Biochemist: A phenylalanine shares a helix with two arginines and a histidine at this site on our target, a heavy metal-responsive transcriptional regulator from Actinomycetes.

The target sequence is: MLIGEVADRLDVPRHTIRFYEKQGLLPEPQRQGNGYRDYDPAVVDRVTFIRNSQAAGLTLSEIMSVLSLRDAGEAPCTHVSSLLEHKLDGVQERLKDLAALEAELKQLIHEAQDRDPANCTEAEICTIIPGAQR

The starting minibinder is: NPFPGKFFNRADMRWFIALWREPYGETMSLDELQRAIDRFIREIEADFIAEGEADPGEYARLKAYLDELFAELRQ

Co-folded model of the target and the binder:
């Protein structure tokens, strides 16, 4: 395939294809008899994988590690699963932290609601947040 | 297609720049990074010219988005 055909099928600029080539994410294409780059049609699936992996939160380095295993004739599925599990663990930990923050804010709001407004002073305002008296 | 189809919008150019910086971390200045990307884009456009596949409109759009993005990053 010519570079324009690859770019059009992927809906990306031709410079993006050349960038991936320069970074070693794509194999160097063969040349046609007229001197033009002849991309293997498999390049379309390879670029699709790179872009999907980025959307899933993989870094360029992580994507290169997967592609290197596949190019060496190894089955990368265990490595990909391990990378995705690590990303999921990070997301789950952030959800746990956000849940803890939600619970803390609810408690502070509840404690503020139990105060008599007629007795509200600067000292009472300071005691709504834990550690204000330390 | 869940991805933006082109690197001509601001989000795609930020993503492109992040990919360019990832191998080097944040040790490269914005000026060095812009010069490196500008040189790369010119080298590829020179290849397209030599191959009879130049698209001056595509090149101009890519260059304009790059310049705009670097102006934002400097703010």
């Amino acid at each position: 395939m010519l570079i324009g055909e690859v770019a059009d099928r992927l809906d990306v600029p031709r410079h993006t294809i050349r960038f991936y080539e320069k970074q070693g994410l794509l194999p160097e294409p063969q040349r046609q008899g007229n001197g033009y780059r002849d991309y293997d049609p498999a390049v379309v699936d390879r670029v699709t994988f790179i872009r999907n992996s980025q959307a899933a939160g993989l870094t360029l380095s992580e994507i290169m590690s997967v592609l290197s295993l596949r190019d060496a004739g190894e089955a990368p599925c265990t490595h990909v699963s391990s990378l995705l599990e690590h990303k999921l663990d990070g997301v789950q930990e952030r959800l746990k932290d956000l849940a803890a923050l939600e619970a803390e804010l609810k408690q502070l709001i509840h404690e503020a609601q139990d105060r008599d407004p007629a007795n509200c002073t600067e000292a009472e305002i300071c005691t709504i947040i834990p550690g204000a008296q330390r | 297609n869940p991805f933006p189809g082109k690197f001509f919008n601001r989000a795609d150019m930020r993503w492109f720049i992040a990919l360019w910086r990832e191998p080097y971390g944040e040790t490269m200045s914005l000026d060095e990074l812009q010069r490196a990307i500008d040189r790369f884009i010119r080298e590829i456009e020179a290849d397209f010219i030599a191959e009879g596949e130049a698209d001056p409109g595509e090149y101009a759009r890519l260059k304009a988005y790059l310049d705009e993005l670097f102006a934002e990053l400097r703010q």

Structural biologist: That is target F19, alongside R14, H15 and R18. Every structure and binding effect we discuss comes from a prediction model, with nothing measured in a laboratory.

Biochemist: Rate the binder change F to D at position 48: helps, hurts, or neutral?

Structural biologist: Neutral, as predicted, so the start remains the running best. In helix 2, F48 rests against target I3, R14, H15 and R18, while aspartate only grazes R18. The contacts don't explain why that loss is tolerated.

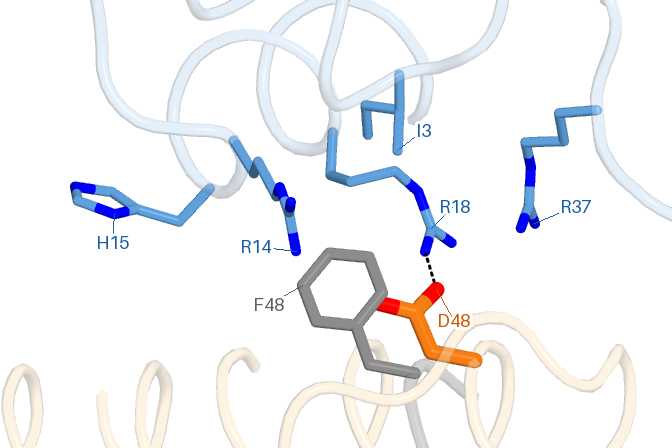
F to D at position 48, with the old side chain gray, the new one orange, and target I3, R14, H15, R18 and R37 blue. Here and below, any dashes link polar atoms that lie close in one sampled model; the text counts only contacts that most of the models share.

Biochemist: Is binding impaired by W to Q at position 15 with D to W at position 47?

Structural biologist: Yes, predicted binding is impaired. W15 in helix 1 lies against target Y20 and Q54, and D47 in helix 2 pairs with target R18. Tryptophan cannot keep that salt bridge, but the variant has no reliable pose, and either change could be responsible.

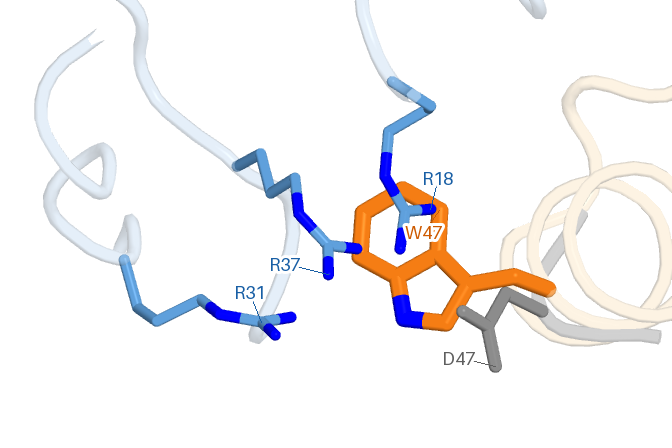
D to W at position 47, laid onto the earlier pose, with target R18, R31 and R37.

Biochemist: Would A to W at position 54 make a stronger or weaker binder?

Structural biologist: Weaker, by prediction. This loop alanine just brushes target R14. A bulky ring may not fit there, though the variant cannot be placed with confidence.

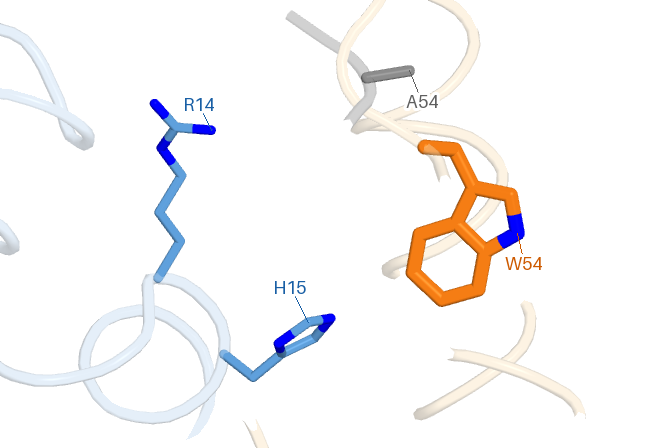
A to W at position 54, with target R14 and H15.

Biochemist: Does D to W at position 47 with F to E at position 48 hold the target more firmly?

Structural biologist: No, less firmly in the model. The pair removes both the charge facing target R18 and the neighboring aromatic ring. No dependable pose emerges, and I cannot separate their effects.

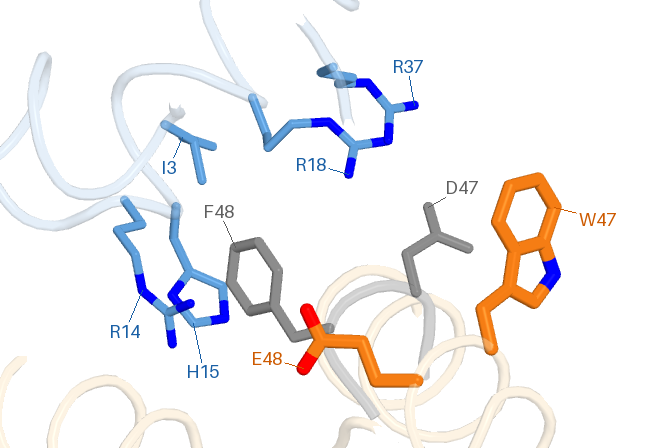
D to W at position 47 and F to E at position 48, laid onto the earlier pose, with target I3, R14, H15, R18 and R37.

Biochemist: Is I to Q at position 44 with D to E at position 47 a gain-of-binding variant?

Structural biologist: Yes, a large predicted gain, and it becomes the running best. In helix 2, I44 touches target H15 and R18; glutamine stays against R18 and adds a hydrogen bond to it. The longer acid at 47 switches its salt bridge from target R18 to R37. Polar partners plausibly suit these arginines, but neither change earns the credit alone.

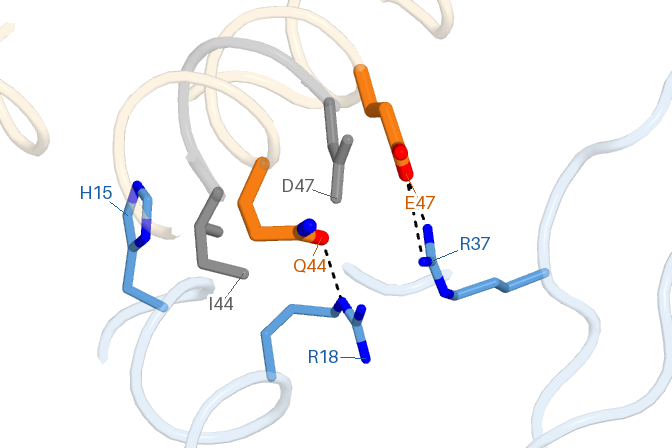
I to Q at position 44 and D to E at position 47, with target H15, R18 and R37.

Biochemist: How would you rate M to F at position 13 with A to M at position 50?

Structural biologist: It hurts predicted binding badly. M13 in helix 1 touches target F19, and the backbone of A50 in helix 2 hydrogen-bonds to target Y36. Neither larger replacement keeps a consistent contact.

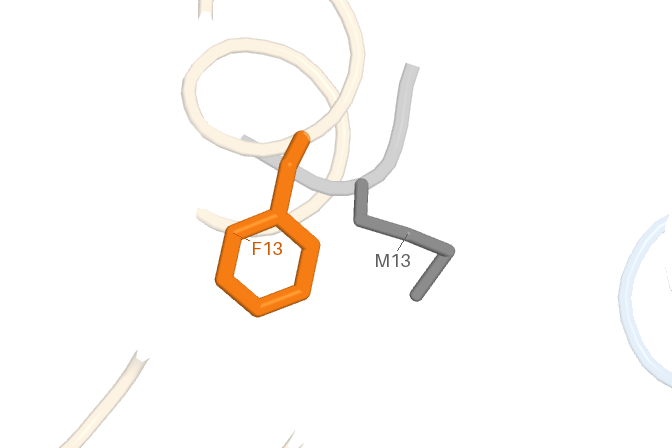
M to F at position 13, with the old binder laid onto the new pose and no target residue close enough to draw.

Biochemist: Does F to Y at position 8 with E to D at position 45 impair binding?

Structural biologist: Yes, in the prediction. Loop residue F8 skims target P13 and T16, whereas tyrosine finds no stable partner. In helix 2, the shorter acid touches target H15 but loses the hydrogen bond to it, perhaps for lack of reach.

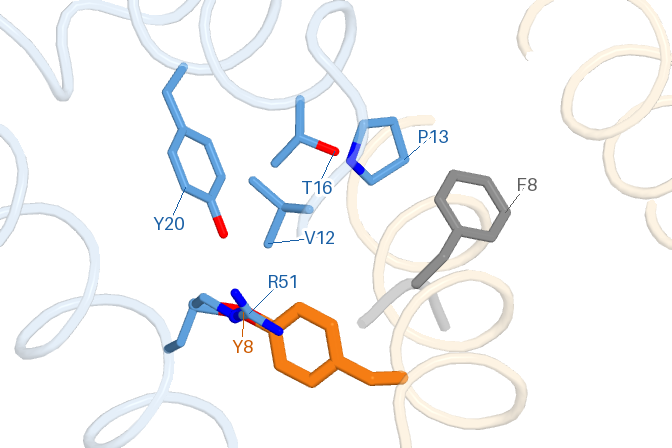
F to Y at position 8, with target V12, P13, T16, Y20 and R51.

Biochemist: Stronger or weaker with F to S at position 16 and E to Y at position 47?

Structural biologist: Much weaker, as modelled, with no trustworthy pose. F16 in helix 1 covers target F19, Y20 and Q23, and E47 pairs with target R37. Serine lacks the bulk and tyrosine the charge, so both patches may suffer.

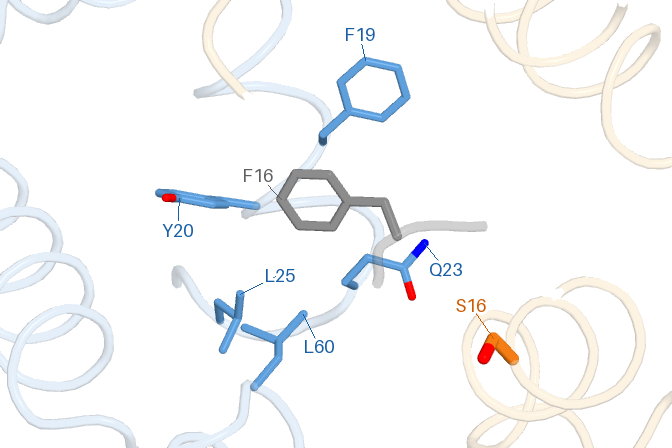
F to S at position 16, laid onto the earlier pose, with target F19, Y20, Q23, L25 and L60.

Biochemist: I'm curious whether E to D at position 51 leaves the target bound more firmly.

Structural biologist: No, far less firmly, the model predicts. E51 in helix 2 leans on target Y36. Aspartate makes a backbone hydrogen bond to Y36 and a salt bridge to target R37, but the binder shifts and its K6 loses packing against target D11, V12 and P13. Those distant losses may outweigh the new bonds.

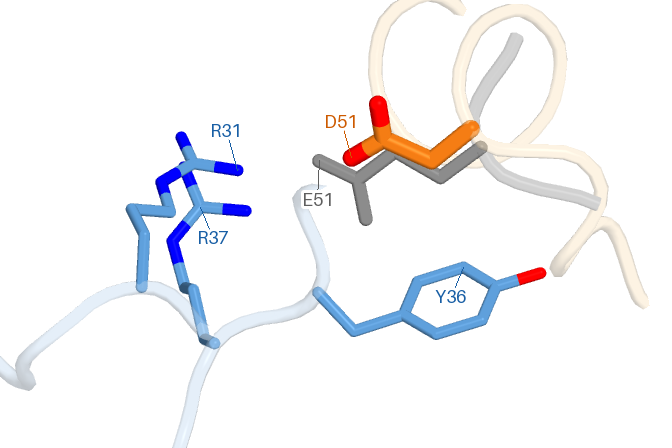
E to D at position 51, the old binder laid onto the new pose, with target R31, Y36 and R37.

Biochemist: Should W to E at position 15 count as a gain of binding?

Structural biologist: Yes, it gains predicted binding and is carried forward. In the running best, tryptophan touches target Q54 and L60. Glutamate sits against target T59 and L60 and hydrogen-bonds to the backbone of L60 and S61, whose amide groups probably suit a carboxylate.

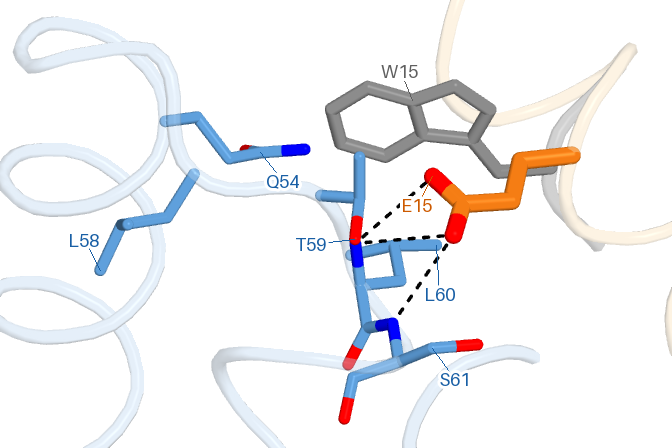
W to E at position 15, with target Q54, L58, T59, L60 and S61.

Biochemist: Rate F to Y at position 7 with E to L at position 15.

Structural biologist: It hurts in the model, and the pose moves. Loop residue F7 touches target R51 and shares a backbone hydrogen bond with target D11, which tyrosine scarcely reaches. Leucine meets target Y20, I50 and Q54, but its side chain cannot make glutamate's hydrogen bonds.

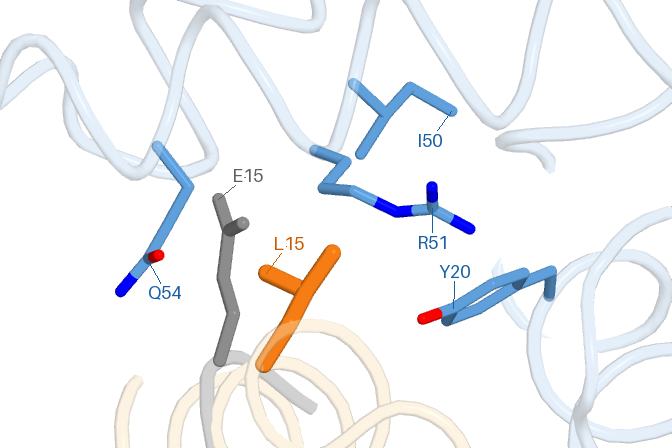
E to L at position 15, the old binder laid onto the new pose, with target Y20, I50, R51 and Q54.

Biochemist: Is binding impaired by E to W at position 15 with E to F at position 53?

Structural biologist: Yes, severely, by prediction. The binder shifts, and tryptophan lies against target R51 and Q54. In the loop, F53 keeps the contacts with target L2, I3 and R14 and adds Y36, but drops the hydrogen bond to target G4. Both changes sacrifice bonds to the target's backbone, which rings apparently cannot make up for.

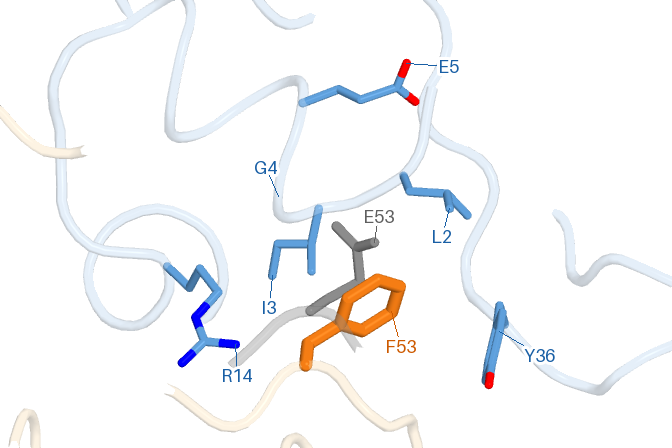
E to F at position 53, with target L2, I3, G4, E5, R14 and Y36.

Biochemist: Would you call F to M at position 8 stronger or weaker?

Structural biologist: Stronger, as computed, making it the running best. Phenylalanine hardly reaches target P13 and T16, while methionine settles against P13 and H15, perhaps because it is flexible. The pose shifts too: binder F16 gains target H15, while binder M13 leaves target F19.

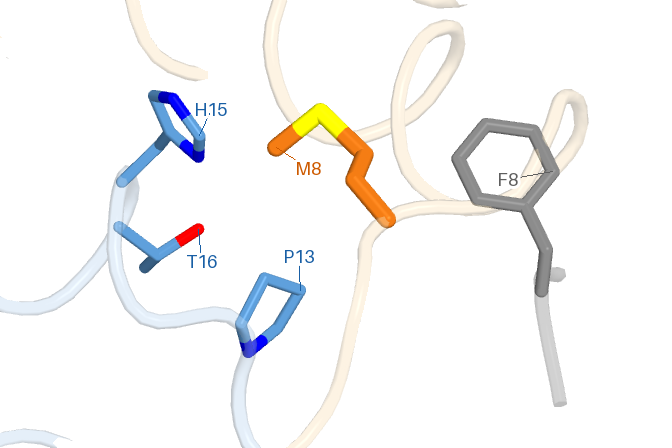
F to M at position 8, the old binder laid onto the new pose, with target P13, H15 and T16.

Biochemist: Does F to Y at position 7 alone give a firmer hold?

Structural biologist: No, the predicted hold is just as firm, so F7 stays. It now brushes target R14. Tyrosine makes fuller contact there, possibly offset by binder F3 leaving target E5.

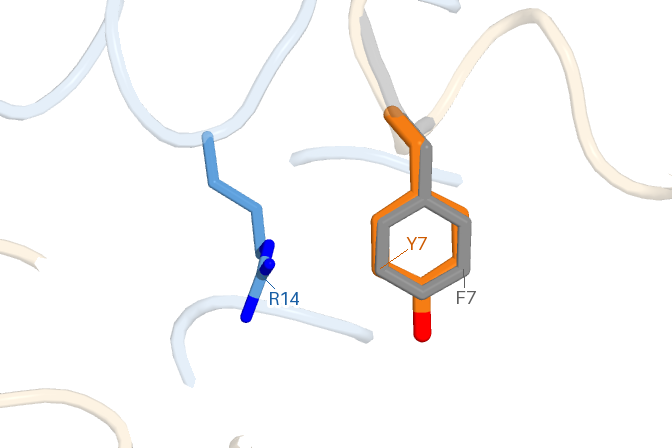
F to Y at position 7, with target R14.

Biochemist: On this running best, does F to D at position 48 gain binding?

Structural biologist: No, it loses predicted binding. Aspartate trades the ring's contacts with target I3, R14, H15 and R18 for a salt bridge to R37. The pose shifts, and binder K6 loses its bridge to target D11. The same change is neutral in the starting design, so its cost seems to depend on the surrounding interface.

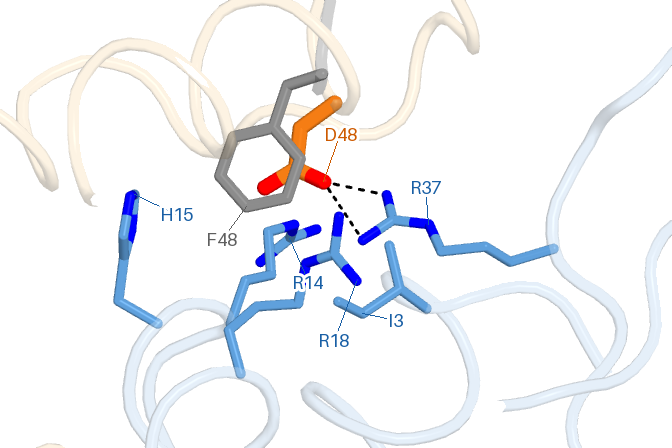
F to D at position 48, with target I3, R14, H15, R18 and R37.

Biochemist: D to N at position 12: helps, hurts, or neutral?

Structural biologist: Neutral in the model, and not kept. Either residue in helix 1 rests on target P13, a contact that presumably needs no charge.

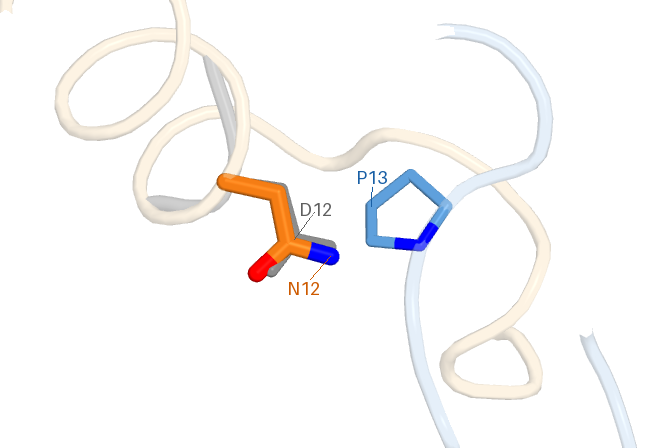
D to N at position 12, with target P13.

Biochemist: Does I to L at position 41 impair binding?

Structural biologist: No, predicted binding is preserved, and I41 stays. These similar side chains both reach target H15 from helix 2, although binder M8 loses that histidine in the variant.

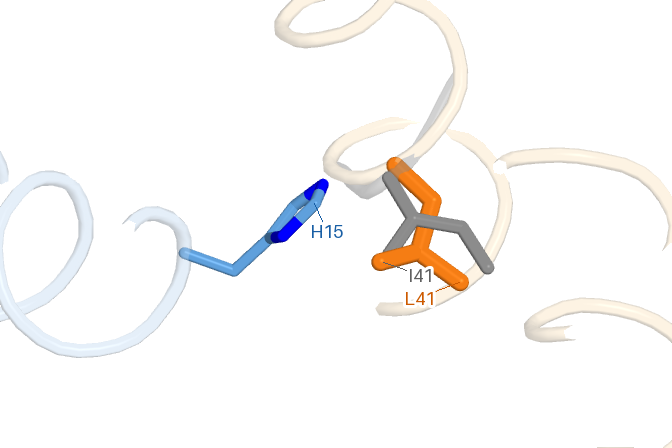
I to L at position 41, with target H15.

Biochemist: Stronger or weaker with P to S at position 4 and K to G at position 6?

Structural biologist: Neither; predicted binding is comparable, and the running best stands. In this loop, serine loses proline's faint contacts with target G4 and R14. Glycine gives up lysine's bonds to target D11 and its packing along D11, V12 and P13, but a backbone hydrogen bond with target R14 may compensate.

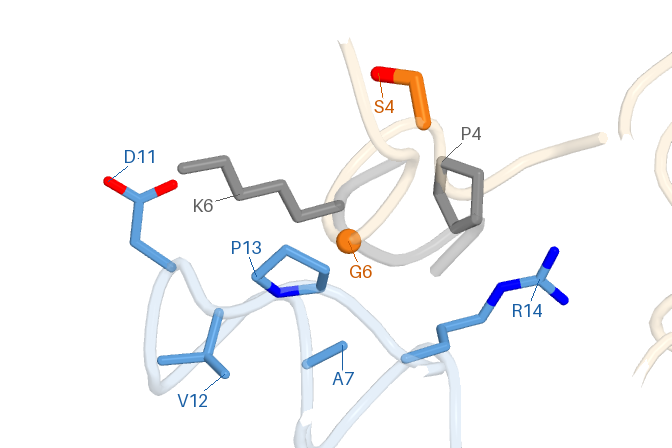
P to S at position 4 and K to G at position 6, with target A7, D11, V12, P13 and R14.

Biochemist: Is the target bound more firmly with L to N at position 62?

Structural biologist: No, about as firmly by prediction, so L62 remains. Leucine in helix 3 presses on target H15, which asparagine only skims. Binder E45 gains a hydrogen bond to H15, perhaps balancing the loss.

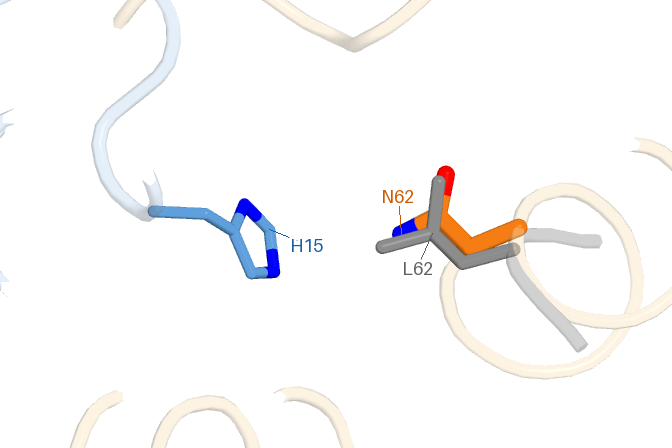
L to N at position 62, with target H15.

Biochemist: Which design is best overall?

Structural biologist: The one carrying F to M at position 8, W to E at position 15, I to Q at position 44 and D to E at position 47. It is predicted to bind far better than the start, with a confidently modelled interface.

Its sequence is: NPFPGKFMNRADMREFIALWREPYGETMSLDELQRAIDRFIREQEAEFIAEGEADPGEYARLKAYLDELFAELRQ

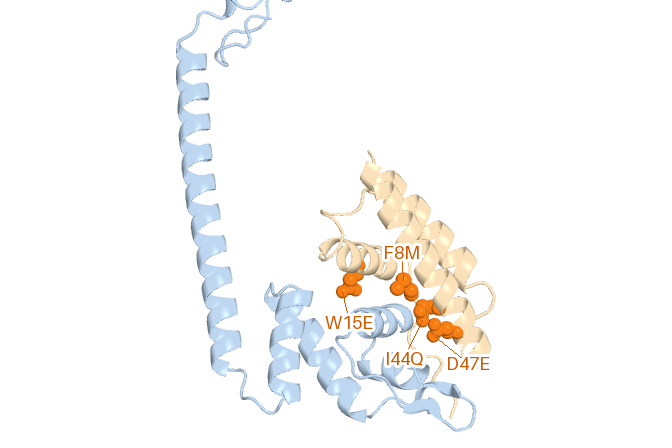
The final complex, with the target pale blue, the binder pale orange and side chains that differ from the start as orange spheres.

Biochemist: What does this target want from a binder?

Structural biologist: The predictions favor polar and acidic partners for its arginines: binder Q44, E47 and E51 around target R18 and R37, and binder E58 beside target R14. They also favor nonpolar cover, with binder F16, L19, W20 and F40 around target F19, and binder M8, I41 and F48 around target H15. At binder position 15, glutamate is preferred to tryptophan; it first bonds to the target's backbone and, in the final pose, pairs with target R51.

Binder positions 4, 6, 7, 12, 41 and 62 tolerate certain substitutions without predicted benefit. The predictions argue against tryptophan at 54, a shorter acid at 51 and, in the final design, aspartate at 48. Aromatics replacing the acids at 47 or 53 also fare poorly, though they appear only in paired changes.